# Binder mutants against the growth inhibitor PemK

The target was the growth inhibitor PemK from Rhizobiaceae.

Target sequence: MIRIERGSIYTVTAKGAYTGKPRPAIVLQTADLRLESIIVLPLTTDSVEESIVRVGIPPSASNGLRILSYAMCDKISTVPVANLKEKIGRIDDLELKKIEAALLTVLGFSD

Starting minibinder: SNLFFGYDLDGKSDDELMNIFLALLVKIFEEMQKSGSPDSEERMRAYREDARIVLDEMRRRAAQQ

This is the structural model for those sequences.
């Protein structure tokens, strides 16, 4: 059994706005073995405005990204664990804290 | 509704609290994308109330470390 850690980046197959091809997403939960789904935050390299709030994540050896990517904080969603395909890497704690702060701001918890 | 008030937050692990909080955030975001019906706004308000309670407990635990 494999435990999925918060801040890991996986390619995710998802239906809806991100049709067809697997796309990178940041896992926001540590997976419990009893969970069938997991909450993720999609990444994009597209500088055209598709989201209202995004956090830039520069490429690094640990996160496995190849170019500057953006976590789309207003696109937080739940996906089946079976839709997580390949682990790309993991963001560091500073990047995770920036994402958490952005999520709090979007949802009105910025105090 | 008293969905989380019937449960003991003290009995939940830090990971369980984080999972509850994140699930509430997803619910809030889903309501934000609807057309703003009175029922949707009330559900969003209830989810935000619950999310605040869970967030406060998570922050209380972090401060104890």

All structures and binding effects described here were computed, not measured.

## Mutant 1

With F to L at position 21, L to Y at 22, M to P at 32 and R to V at 52, the binder was predicted to bind less avidly than the starting design. No reliable pose emerged. The original F21, L22 and R52 had rested on target L104, L28 and F109, respectively, and proline may also have disrupted the binder's first helix.

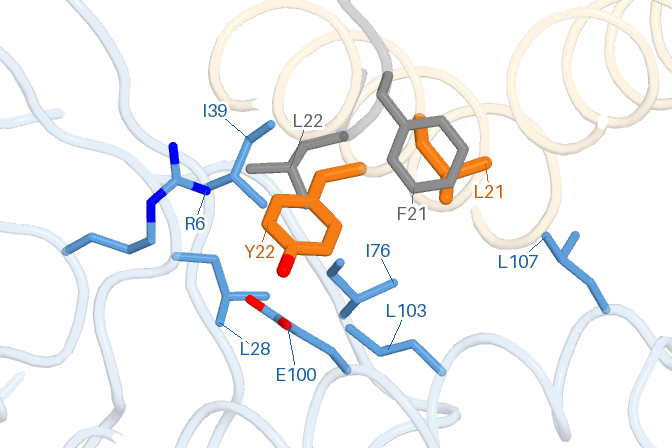
Mutations L to Y at 22 and F to L at 21 near target L28, I39 and L107, with old side chains gray, new ones orange and target residues blue. Dashes in these pictures mark polar contacts in a single prediction; a bond that most other predictions lack is treated as absent in the text.

## Mutant 2

The mutant with L to G at position 25 and M to R at 32 was expected to bind about as well as the working design, still the starting sequence. Glycine gave up most of the packing on target L107, but binder F21 picked up L107 and F109, and R32 hydrogen-bonded to the target's V106 backbone, perhaps compensating.

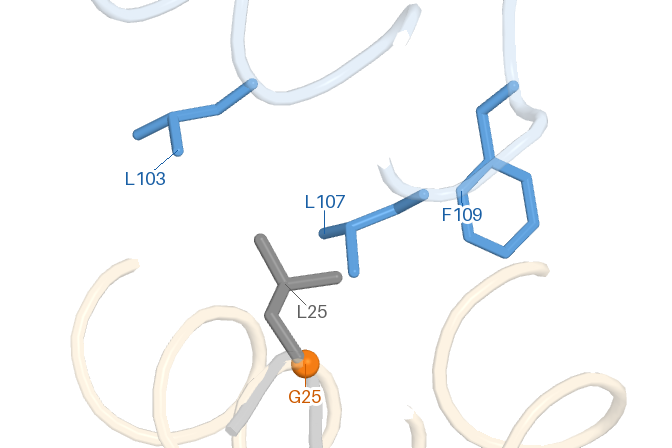
L to G at 25, with target L103, L107 and F109.

## Mutant 3

Next came N to Q at position 19 and A to L at 23. Predicted binding was essentially unaffected. Q19 only grazed target Q29, against which asparagine had packed, while L23, like alanine, made little contact with target I39.

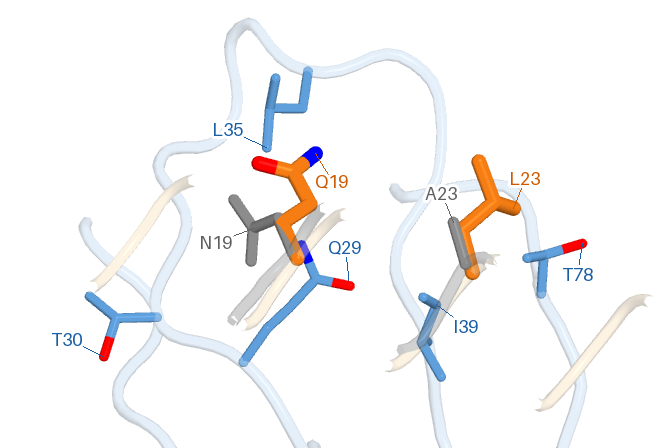
N to Q at 19 and A to L at 23, with target Q29, I39 and T78.

## Mutant 4

When the binder carried D to Q at position 15, N to S at 19, L to V at 22 and A to K at 23, its predicted affinity fell sharply. It could not be placed with confidence. Shortening the side chains that had met target Q29 and L28 may have contributed.

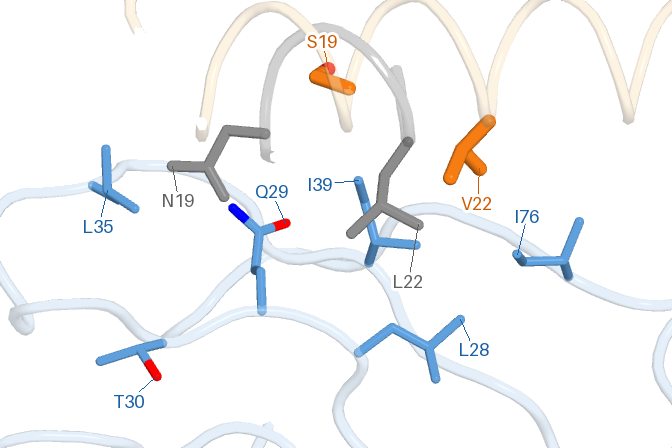
L to V at 22 and N to S at 19, with target L28 and Q29.

## Mutant 5

With L to E at position 22, L to M at 25, I to F at 28 and R to Q at 52, the binder was expected to bind far less avidly than the working design. The pose was again uncertain. All four original residues had packed on nonpolar target side chains, and a carboxylate plausibly suited target L28 poorly.

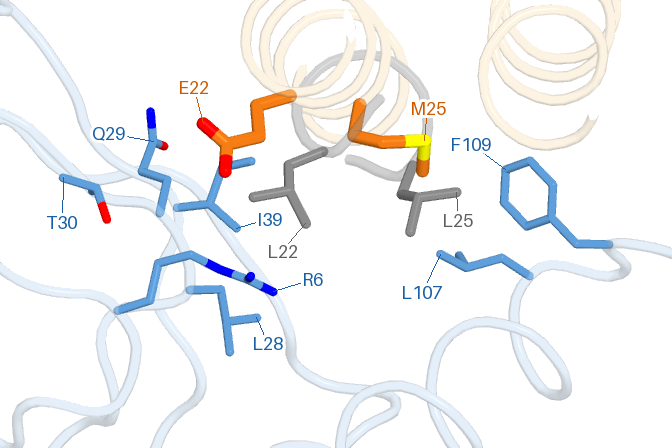
L to E at 22 and L to M at 25, with target L28, L107 and F109.

## Mutant 6

The mutant with E to V at position 16 and A to G at 51 was predicted to match the working design's affinity. Neither residue at 16 engaged the target consistently. Removing the methyl at 51 loosened contact with target F109, which binder F21 now reached.

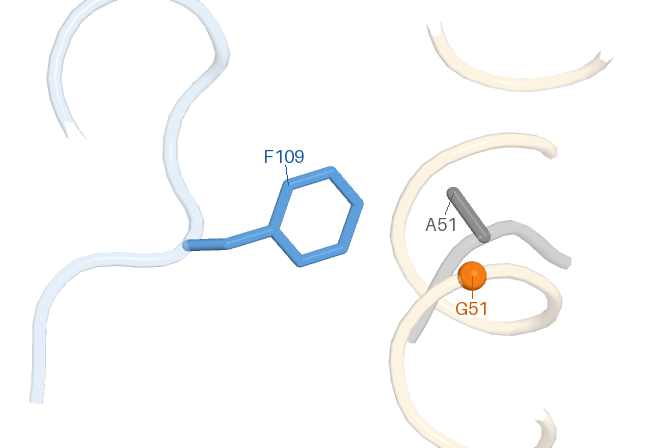
A to G at 51, with target F109.

## Mutant 7

Here the mutations were M to W at position 18 and A to F at 23. Modelled binding was about unchanged. Tryptophan kept methionine's packing on target R6, added E100 and hydrogen-bonded to the target's L28 backbone, while F23 merely brushed target I39. The contacts did not explain why the additions brought no gain.

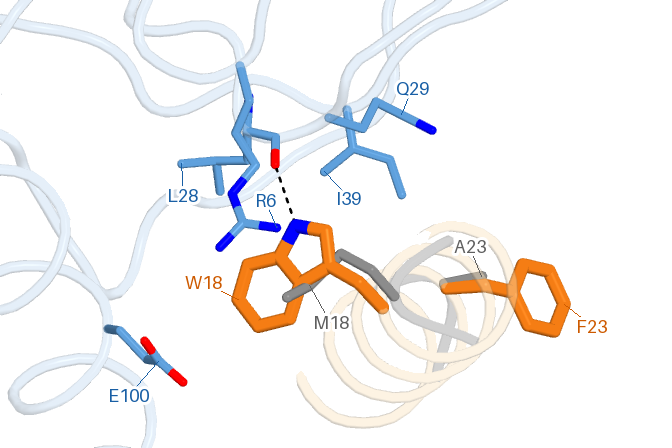
M to W at 18 and A to F at 23, with target R6, L28, I39 and E100.

## Mutant 8

With E to M at position 16, L to Y at 25, F to N at 29 and R to H at 52, predicted affinity rose, and this mutant became the working design. Where leucine had packed on target L107 alone, Y25 also covered I76, L103 and F109 and hydrogen-bonded to the L103 backbone. M16 gained target L33, and H52 stayed on F109. These gains may have outweighed the loss of phenylalanine's packing on target D74 and I76.

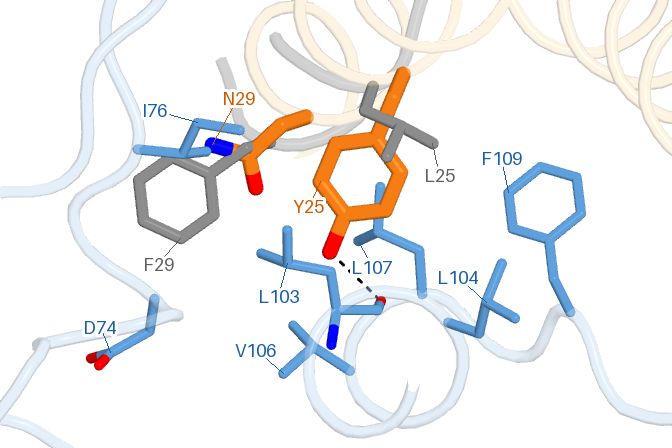
L to Y at 25 and F to N at 29, with target D74, I76, L103 and L107.

## Mutant 9

With M to K at position 18, N to D at 19 and N to V at 29, the binder was expected to bind more avidly than the working design, and replaced it. K18 formed a salt bridge with target E100, although it still lay against the like-charged R6. D19 traded packing on target Q29 and L33 for a salt bridge with R6, possibly offsetting that repulsion. V29 packed on target L107, which asparagine had only skimmed.

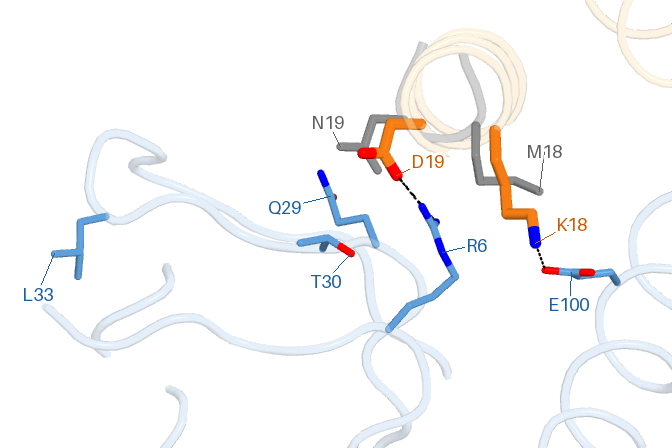
N to D at 19 and M to K at 18, with target R6, Q29 and E100.

## Mutant 10

The mutant with K to L at position 18, D to S at 19, L to V at 22 and V to I at 29 was predicted to bind much less avidly than the working design. The salt bridges from 18 and 19 vanished and the binder docked differently, with L18 and V22 near target I39 and T78. The charges may have helped fix its orientation.

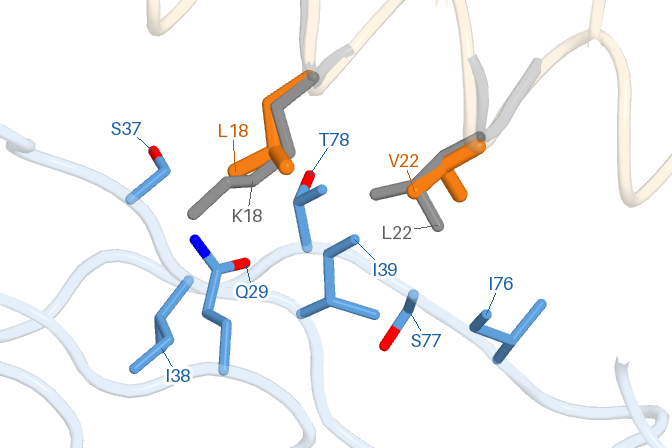
K to L at 18 and L to V at 22, with target I39, I76 and T78 and the old binder laid onto the new pose.

## Mutant 11

This mutant combined K to Q at position 18, D to E at 19 and F to M at 21. Predicted binding was greatly diminished. Q18 lost the salt bridge to target E100, and E19, despite keeping its charge, left target R6 to hydrogen-bond with Q29. Binder D15 also released R6, and M21 retained little of phenylalanine's packing on target L104 and F109.

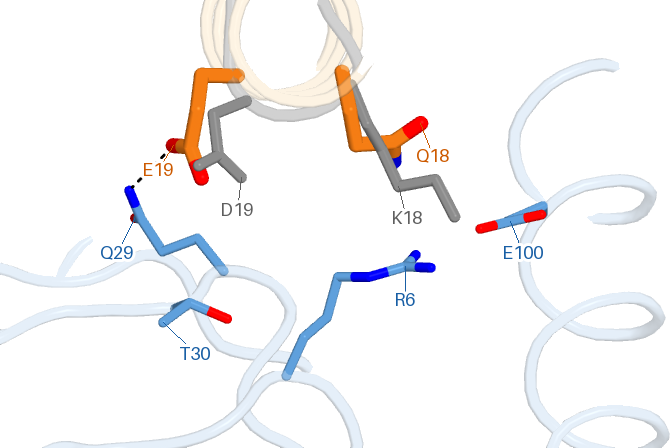
D to E at 19 and K to Q at 18, with target R6, Q29 and E100.

## Mutant 12

When the binder carried K to L at position 18 and H to R at 52, its computed affinity dropped steeply. The pose changed, taking residue 18 from target R6 and E100 to I39. Since R52 still packed on target F109, the missing lysine seemed the likelier cause.

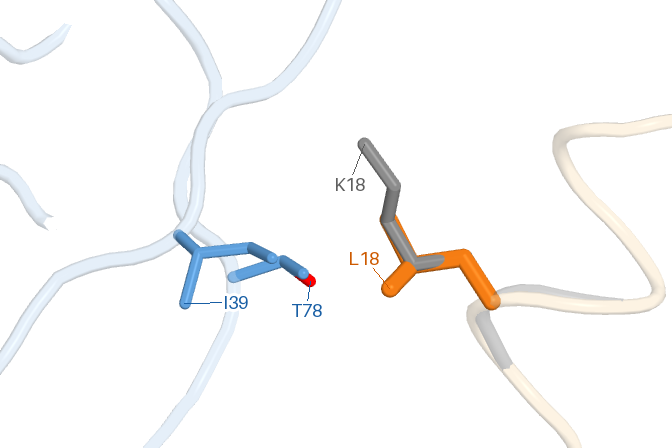
K to L at 18, with target I39 and T78 and the old binder laid onto the new pose.

## Mutant 13

With K to Q at position 18, V to G at 26 and M to F at 32, the binder was expected to bind far less avidly than the working design. In another altered pose, Q18 hydrogen-bonded to target Q29 and the S37 backbone, and residue 32 moved from target L107 to I52. Glycine forfeited valine's packing on target I39 and I76.

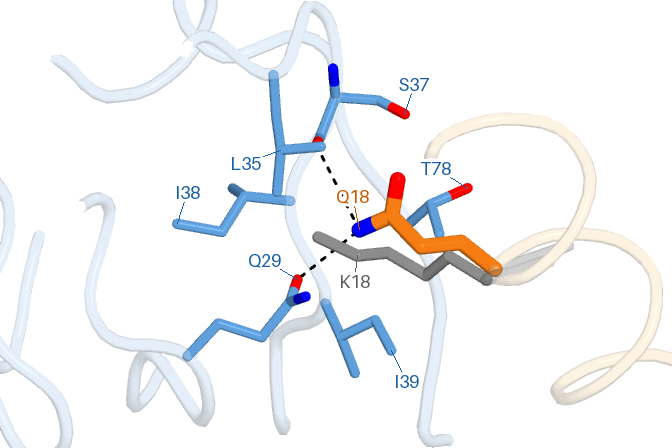
K to Q at 18, with target Q29, S37 and I39 and the old binder laid onto the new pose.

## Mutant 14

The mutant with K to Q at position 18, F to T at 21 and L to F at 22 was predicted to bind less avidly than the working design. Q18 offered target R6 and E100 hydrogen bonds but no charge, and T21 left target L104 and F109. F22 extended from target L28 to I39 and L103, perhaps crowding binder Y25, which lost its hydrogen bond to the L103 backbone.

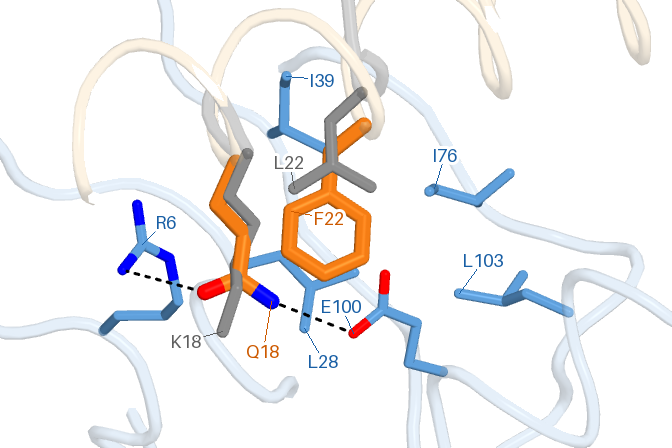
L to F at 22 and K to Q at 18, with target R6, L28, I39, E100 and L103.

## Mutant 15

Next were Y to G at position 25 and H to R at 52. Predicted binding was enhanced, and both entered the working design. The restored arginine kept histidine's packing on target F109 and added a salt bridge with D111. Glycine surrendered tyrosine's broad contacts, but binder F21 reached target L107, V26 reached S77, and V29 shifted from L107 to I76. The helix may have settled differently, though neither mutation was tested alone.

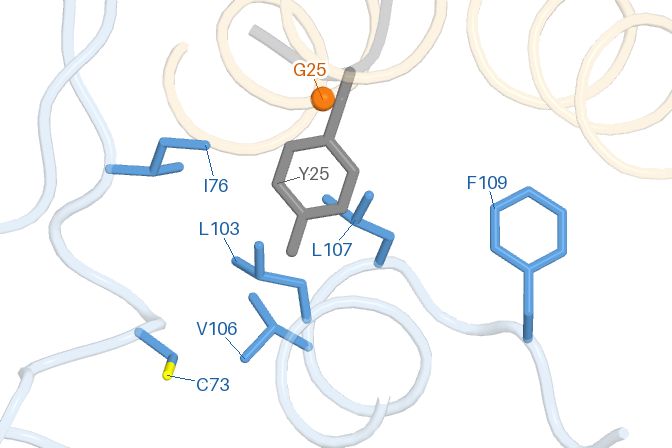
Y to G at 25, with target I76, L103, L107 and F109.

## Mutant 16

With I to L at position 20, M to R at 32 and Q to N at 33, predicted affinity held steady. R32 exchanged packing on target L107 for a hydrogen bond to the V106 backbone, apparently an even trade. Binder positions 20 and 33 had little or no target contact either way.

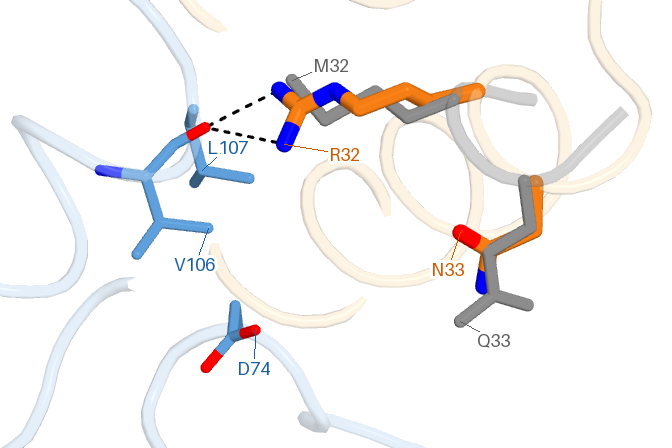
M to R at 32 and Q to N at 33, with target D74, V106 and L107.

## Mutant 17

With D to S at position 15, M to F at 32, A to V at 51 and R to M at 59, the binder was expected to bind far less avidly than the working design. S15 lost the salt bridge to target R6, and both M59 and the unmutated R52 lost theirs to target D111. V51 stayed on target F109, but F32 left L107. Weakening both charged sites probably mattered.

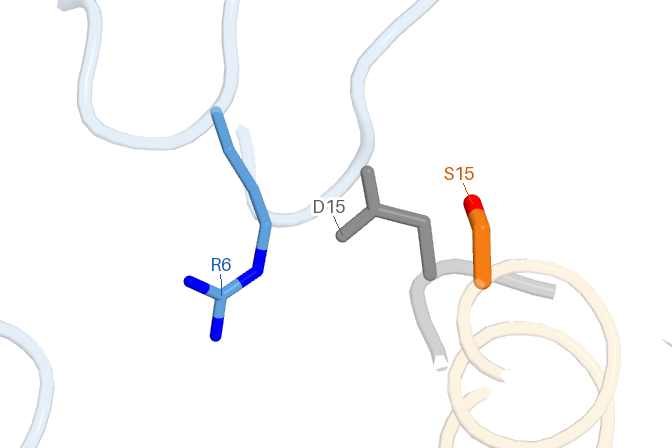
D to S at 15, with target R6.

## Mutant 18

The mutant with A to L at position 23, M to R at 32 and R to K at 48 was predicted to bind about as well as the working design. L23 remained peripheral, and R32 again found the target's V106 backbone. K48 lost arginine's hydrogen bond to the target's L107 backbone with no evident net cost.

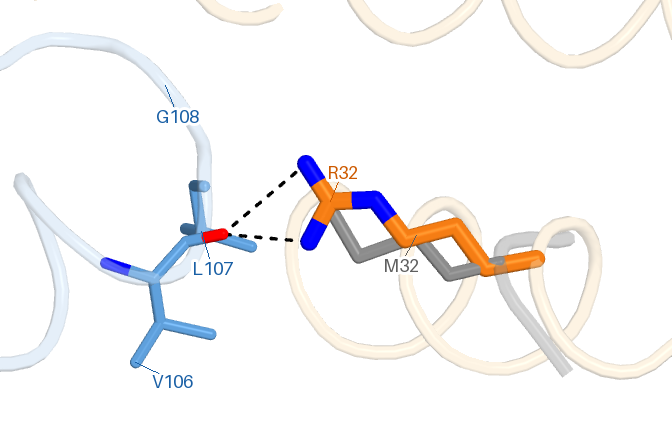
M to R at 32, with target V106, L107 and G108.

## The final design

Mutant 15 was the best overall, with a confidently modelled interface and far stronger predicted binding than the start. It differed by E to M at position 16, M to K at 18, N to D at 19, L to G at 25 and F to V at 29.

Final sequence: SNLFFGYDLDGKSDDMLKDIFLALGVKIVEEMQKSGSPDSEERMRAYREDARIVLDEMRRRAAQQ

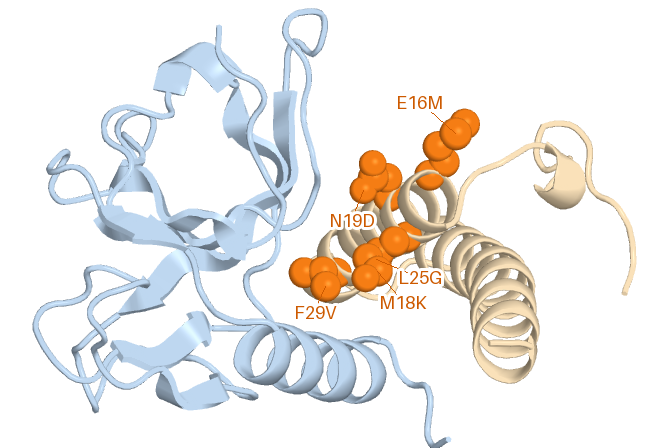
The final complex, with the target pale blue, the binder pale orange and side chains that differ from the start as orange spheres.

## What the target wants

The predictions favored a nonpolar core between two charged sites. In the core, binder F21, I28, A51 and L55 covered target L104, L107 and F109 between them, L22 met target L28, and V26 and V29 met target I76. At one charged site, aspartates at binder 15 and 19 paired with target R6, and lysine at 18 with E100. At the other, arginines at binder 52 and 59 paired with target D111.

Glycine and tyrosine at binder position 25 each appeared in an improved design, so bulk there seemed optional. The predictions also tolerated leucine or phenylalanine at 23 and arginine at 32.

They disfavored replacing binder F21 or L22, neutralizing K18 once the charge network had formed, and removing the charges at 15 and 59. Each of these changes came with other mutations, so its individual cost remained an inference.